Side-chain replacements in a minibinder for a PadR-family protein

A tryptophan on a beta strand marks the binding site of the target, the transcription regulator PadR C-terminal domain-containing protein of Ligilactobacillus murinus. A 64-residue minibinder pairs its third strand with that strand, and its first strand with another. All structures and effects described here come from computation, not from experiment.

Target sequence: MTKTLDDFLGTHFIYTYDNGWEYEWYAKNDHTVDYRIHRGMVAGRWVKDQPAYITMITEGVYKVAWTEPTAPELHPLFQNQIDLIACQLEYLKKRKHLLFEDSSYIQAHFGHYLILNRAIARQEGQLKWLPKTYTDLIER

Starting binder, the first working design: RVYPFPRARAWLGDGPGAPPDPDADVYYVAVERESPDDVPPPSVLVSPSRAALREAARRLRALR

The two are predicted to dock like this:
Amino acid sequence: MTKTLDDFLGTHFIYTYDNGWEYEWYAKNDHTVDYRIHRGMVAGRWVKDQPAYITMITEGVYKVAWTEPTAPELHPLFQNQIDLIACQLEYLKKRKHLLFEDSSYIQAHFGHYLILNRAIARQEGQLKWLPKTYTDLIER
Amino acid sequence: RVYPFPRARAWLGDGPGAPPDPDADVYYVAVERESPDDVPPPSVLVSPSRAALREAARRLRALR
């Protein structure tokens, strides 16, 4: 039974990179893939009609290569940054609650209070900006 | 280089809306990298045969 490229076209395949990210690819034709990532900020959202080279390099072994590779490679970078910032924000909010429940203590330590609030606001802004920016990148 | 992956699940589907098939045949996937400082276009090798995949990846590395 001789395997051909047509035996691969039309398949979906799901795999996990060694960094833990699970990607699904749809081999739409020999020059196009659709993909989605199964977790994180855009979980389950299909990115369609991405240019690719799909070829059989030897019988039964297929190579899928992206000509515009930035979006799949960028997802872990964006998501790792989001996760880091979310952890930092959780710490800052817990620290604000711990330190500044008492208004007299706020008045005595007002400079630290302002610095902490500005740090929280900055991290909250980044958590809004990063998913939108990645979405804009993949939908351009 | 061939990285140890969980086995890929592969199924035929009609478009991106097709649900994953938990009983689908197993494919194996390898991400090729030569070095941390080499940034070729991203690619993967996919095969229903792990042995064929590893041999193909090995041959490609030898050509570089």

Problem: V44S replaces a third-strand valine that rests against target Y15, V64 and W66. Is this mutant predicted to outperform the working design?

Solution: No, it underperforms and is dropped. No reliable bound arrangement emerges, probably because a small polar serine cannot fill this hydrophobic site.

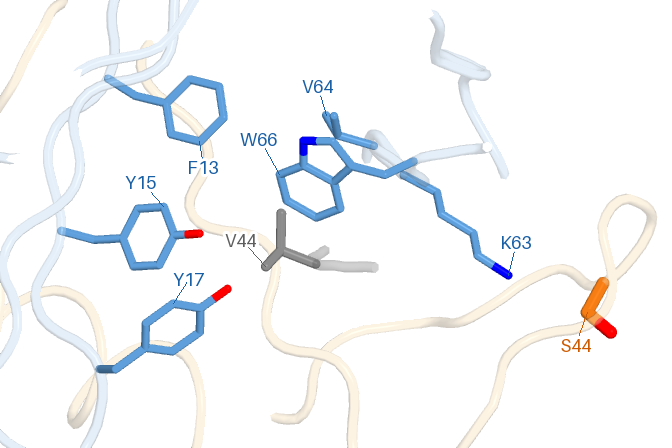
V44S overlaid on the earlier pose, with the old side chain gray, the new one orange and target residues, including Y15, V64 and W66, blue. These views use one predicted model apiece and draw its polar contacts as dashes; the text goes by what most predictions agree on, which may be fewer bonds.

Problem: F5E and R9H alter the first strand, and L45F the third. Binder F5 has no lasting contact, R9 pairs backbones with target I14, and L45 touches target I57 and K63. Would the mutant bind less well?

Solution: No, it should bind about as well, by prediction, and is not kept. The contacts persist, as expected where backbone does the bonding or one hydrophobic residue replaces another.

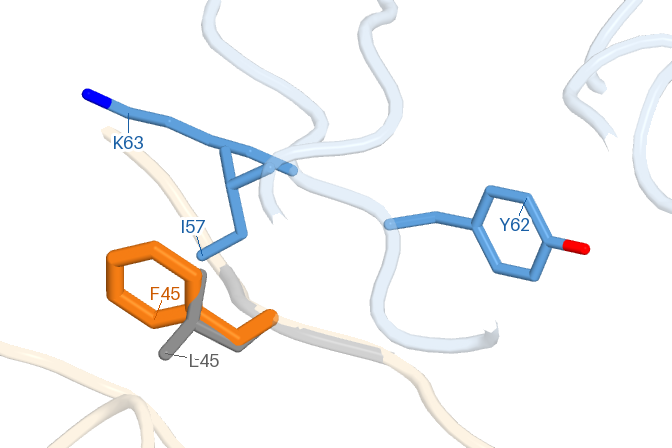
L45F beside target I57, Y62 and K63.

Problem: What does G17L, at a loop glycine grazing target W46, do to predicted affinity?

Solution: It leaves it about unchanged, so glycine stays. Leucine finds no stable partner. Binder P40 gains contact with target P76, while binder G15 loses a hydrogen bond to target Y26.

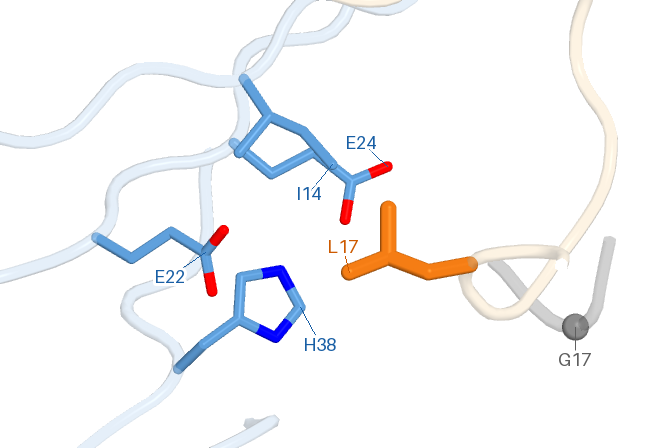
G17L near target I14, E22, E24 and H38, with the old binder overlaid on the new pose.

Problem: Does P20L, replacing a loop proline that brushes target I14, affect modelled binding?

Solution: It doesn't appear to, and proline stays. Leucine makes no lasting contact, suggesting a peripheral position.

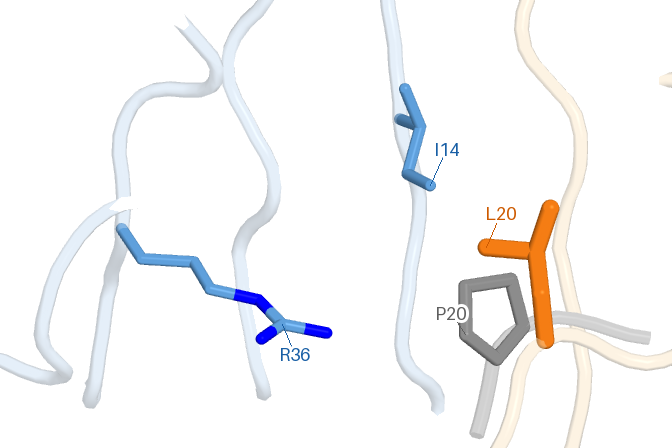
P20L near target I14 and R36.

Problem: L12R replaces a first-strand leucine lying against target T11. Can this mutant out-bind the working design?

Solution: Yes, it is predicted to, and L12R is carried forward. Arginine hydrogen-bonds to the backbone of target D7 and L9. Carbonyl oxygens exposed where a helix ends probably suit its long, hydrogen-donating side chain.

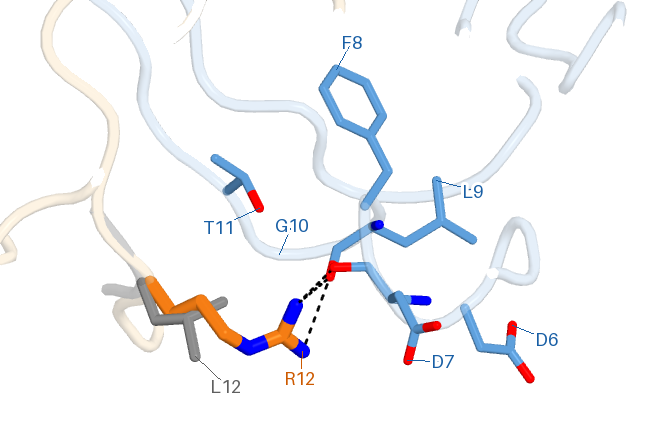
L12R beside target D7, L9 and T11.

Problem: P41A replaces a loop proline at the fringe of target W66. Is it fair to expect this mutant to outperform the working design?

Solution: Yes, predicted binding improves, and P41A is kept. Alanine touches W66 just as lightly, so the contacts do not explain the gain.

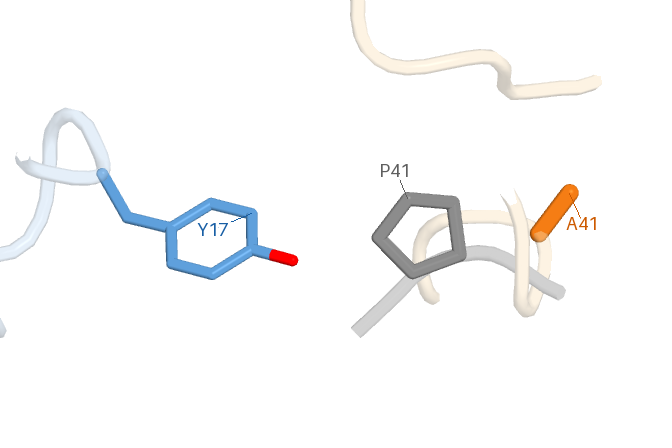
P41A near target Y17.

Problem: R9W, P42T and L53F come together. Binder R9 pairs backbones with target I14, loop residue P42 bonds to and leans on target W66, and helix residue L53 skims target V61. Would the mutant bind less well?

Solution: Yes, far less well in the prediction, and it is discarded. The binder cannot be placed reliably on the target, and no single replacement can be blamed.

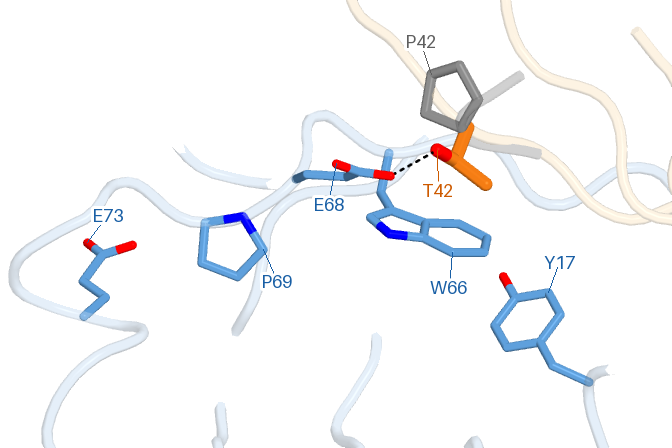
P42T near target W66, E68, P69 and E73.

Problem: In the binder, loop residue A18 touches target H12, while third-strand S43 meets target A65 and V44 meets target F13 and W66. What do A18S, S43L and V44F together do to predicted affinity?

Solution: They lower it and are dropped. Serine only grazes H12, leucine adds target K63, and phenylalanine shifts to target Y15, W25 and V64. Binder A10 and V31 lose their earlier partners. The larger ring may disturb the fit, though its effect is not isolated.

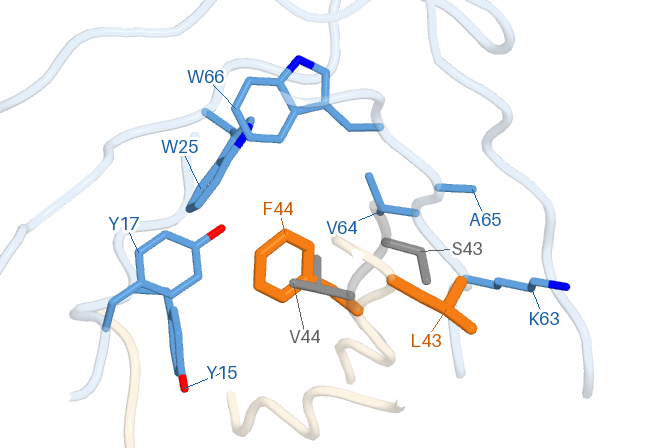
V44F and S43L among target Y15, W25, K63, V64 and A65.

Problem: R12L restores leucine where arginine, in this model, bonds to the backbone of target D6, D7 and L9. Does it affect binding?

Solution: It seems to: predicted binding weakens sharply, so arginine stays. Leucine holds no lasting contact, which supports the inference that side-chain hydrogen bonds matter here.

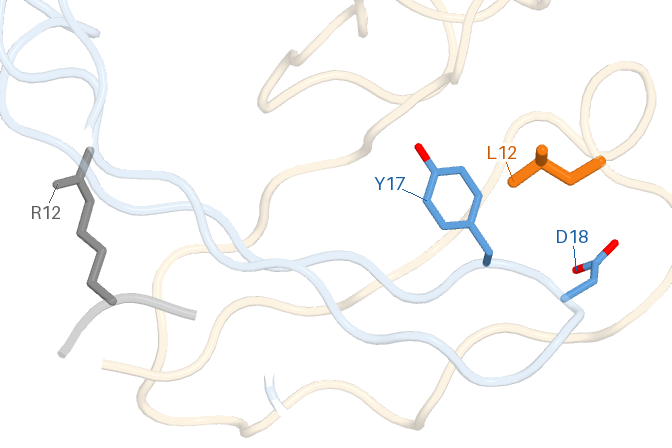
R12L with target Y17 and D18, the old binder overlaid on the new pose.

Problem: P42I replaces the loop proline that leans on target W66 and bonds to its backbone. Can the mutant out-bind the working design?

Solution: No, it is predicted to fall short, and proline stays. Isoleucine keeps both contacts and adds target E73, and salt bridges form elsewhere, but binder V44 loses target F13. Proline's rigidity may help seat the following strand.

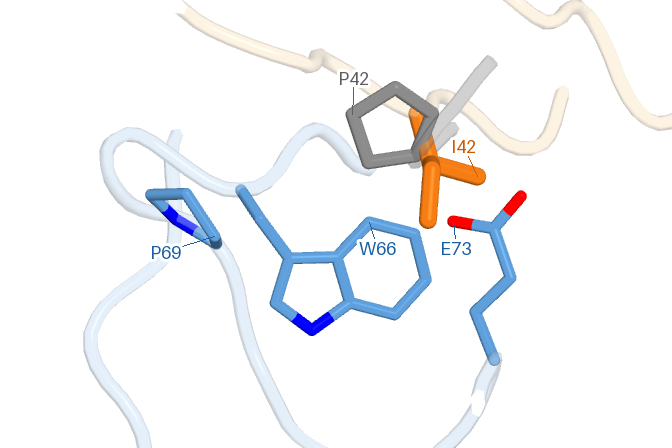
P42I beside target W66, P69 and E73.

Problem: P6F replaces a first-strand proline in faint contact with target Y15 and T16. Is this mutant predicted to outperform the working design?

Solution: Yes, and P6F is carried forward. Phenylalanine lies against target Y15, T16 and Y17. Fuller hydrophobic contact may help, as may removing a proline, which fits poorly in strands.

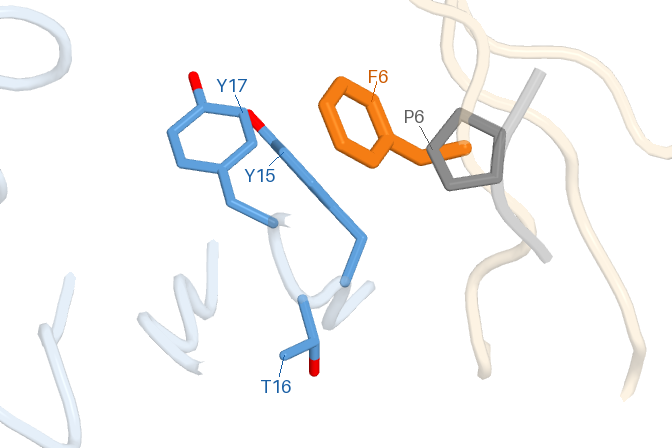
P6F beside target Y15, T16 and Y17.

Problem: L63A shortens a leucine in the binder's tail that has no regular target partner. Would the mutant bind less well?

Solution: No, computed binding is about the same, and leucine stays. Alanine likewise remains off the interface.

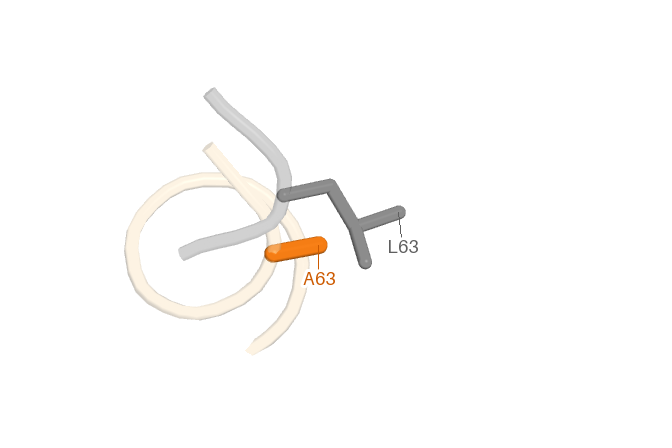
L63A, with no target residue close enough to draw.

Problem: What does S43P, at the third-strand serine touching target A65, do to predicted affinity?

Solution: It lowers it, so serine stays. Proline touches target K63 and A65, but losses elsewhere include binder V44's contact with target W66 and binder E32's salt bridge to K63. Proline probably distorts the paired strand.

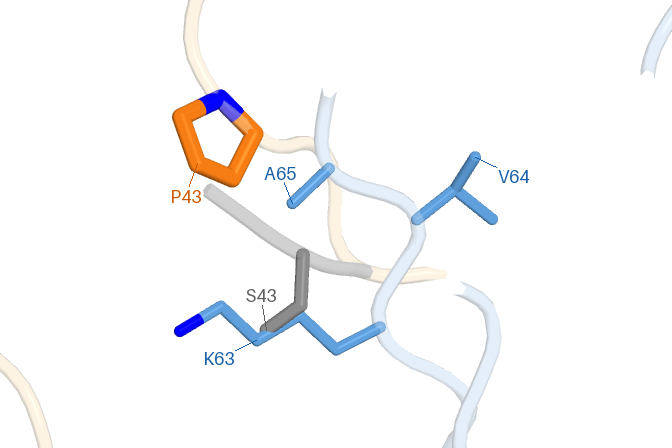
S43P beside target K63, V64 and A65.

Problem: Does P42H, replacing the loop proline modelled here against target P69, affect binding?

Solution: It seems to: predicted binding weakens, and the mutant is dropped. Histidine bonds to target W66 through the backbone and touches W66 and E68, while binder P16 loses target K48. As with isoleucine, new contacts apparently cannot make up for proline's shape.

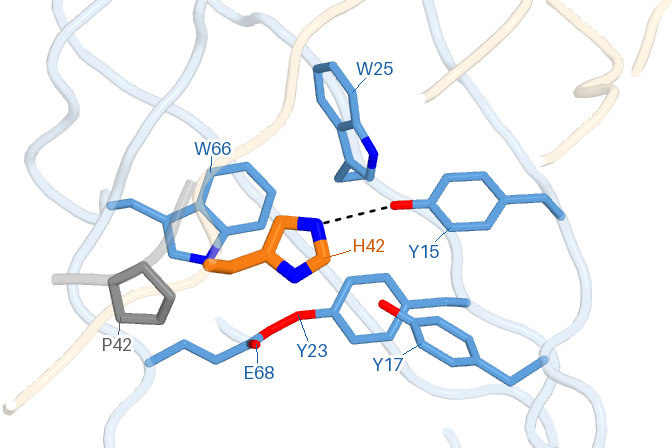
P42H near target Y17, W25, W66 and E68, with the old binder overlaid on the new pose.

Problem: P4D and F5Y in the first strand join E34L in a loop, all at positions without lasting target contact. Can this mutant out-bind the working design?

Solution: Yes, it is predicted to, and all three are kept. None of the new residues engages the target, and binder E32 loses its salt bridge to target K63. The contacts leave the gain unexplained, and no one replacement can take credit.

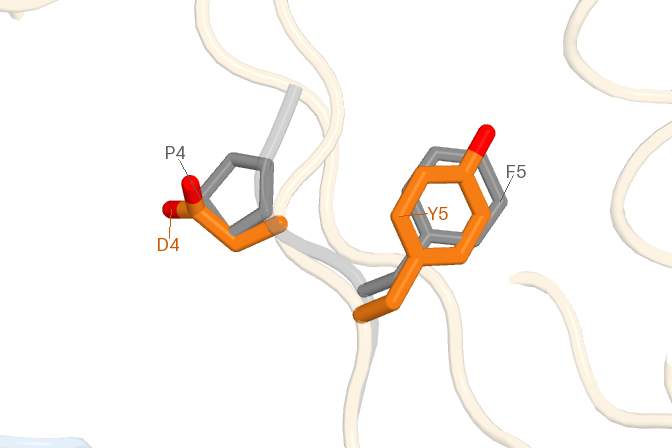
P4D and F5Y, with no target residue close enough to draw.

Problem: R12Q replaces the arginine bonded to the backbone of target D7 and L9. Is the mutant predicted to outperform the working design?

Solution: No, it is on par, and arginine stays. Glutamine keeps the D7 bond, touches target G10 and hydrogen-bonds to target T11. Hydrogen bonding therefore seems more important here than positive charge.

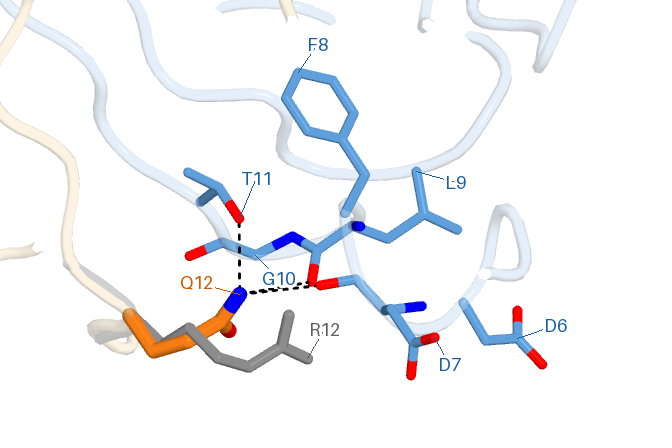
R12Q beside target D7, L9, G10 and T11.

Problem: L45F, now alone, replaces the third-strand leucine resting on target K63. Would the mutant bind less well?

Solution: No, it is expected to bind about as well, and is not kept. Phenylalanine adds target I57, and binder V31 meets target Y17, but leucine apparently covers enough already.

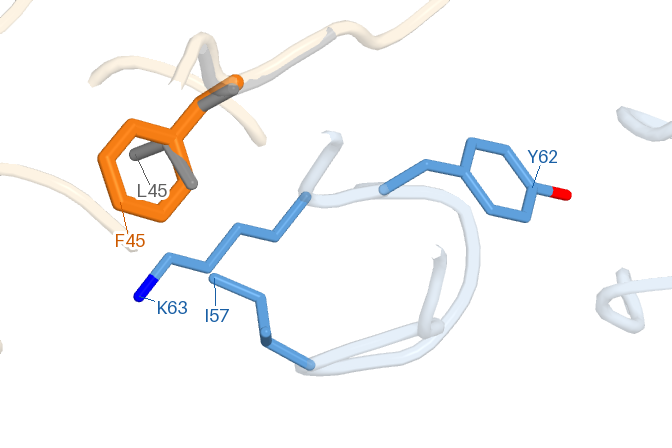
L45F beside target I57, Y62 and K63.

Problem: What does F6V, shrinking the first-strand side chain that spans target Y15, T16 and Y17, do to predicted affinity?

Solution: It leaves it about unchanged, and phenylalanine stays. Valine touches only Y15, while binder V31 picks up Y17. Target D18 gains a salt bridge with binder R33 but nears the like-charged binder D4. The earlier gain here may owe more to losing proline than to adding a ring.

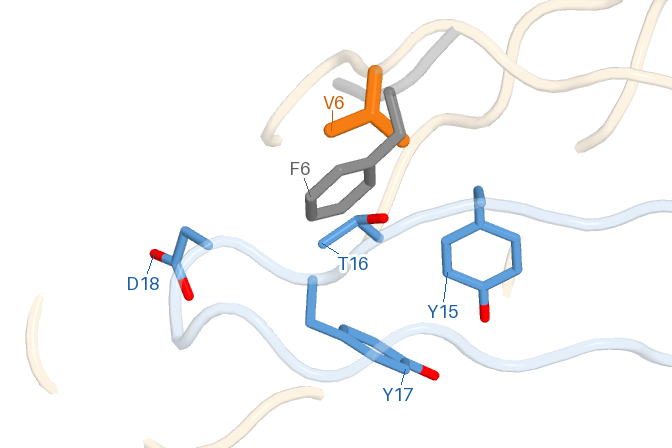
F6V beside target Y15, T16, Y17 and D18.

The best design overall carries P4D, F5Y, P6F, L12R, E34L and P41A. It is predicted to bind far better than the starting binder, with a confidently modelled interface.

Final sequence: RVYDYFRARAWRGDGPGAPPDPDADVYYVAVERLSPDDVPAPSVLVSPSRAALREAARRLRALR

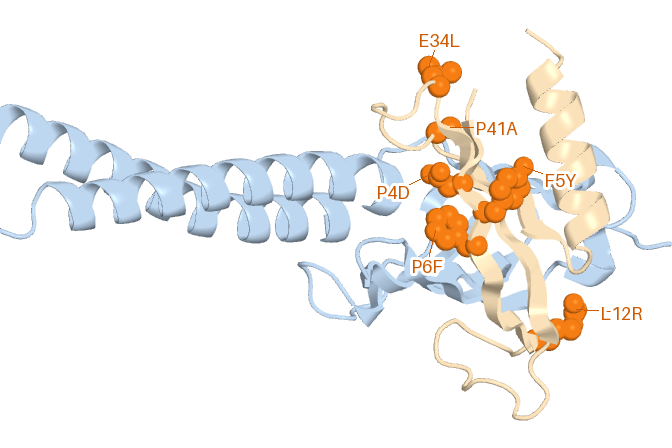
The final complex, with the target pale blue, the binder pale orange and side chains that differ from the start as orange spheres.

The predictions favor a binder that pairs backbones on both sides of the site, through positions 9, 11 and 13 with target I14, H12 and G10, and through positions 42, 44 and 46 with target W66, V64 and Y62. Compact hydrophobic side chains at binder positions 29, 44 and 46 cover the aromatic surface of target F8, F13, Y15 and W66. Binder W11 and P16 also make broad contacts, though neither is tested by replacement.

They also favor a long hydrogen-bond donor such as arginine or glutamine at binder position 12, a strand-friendly hydrophobic residue such as phenylalanine or valine at 6, alanine at 41 and proline at 42, while 45 accepts leucine or phenylalanine. They argue against leucine at 12, proline at 6 or 43, isoleucine or histidine at 42, and serine, or possibly a bulky ring, at 44.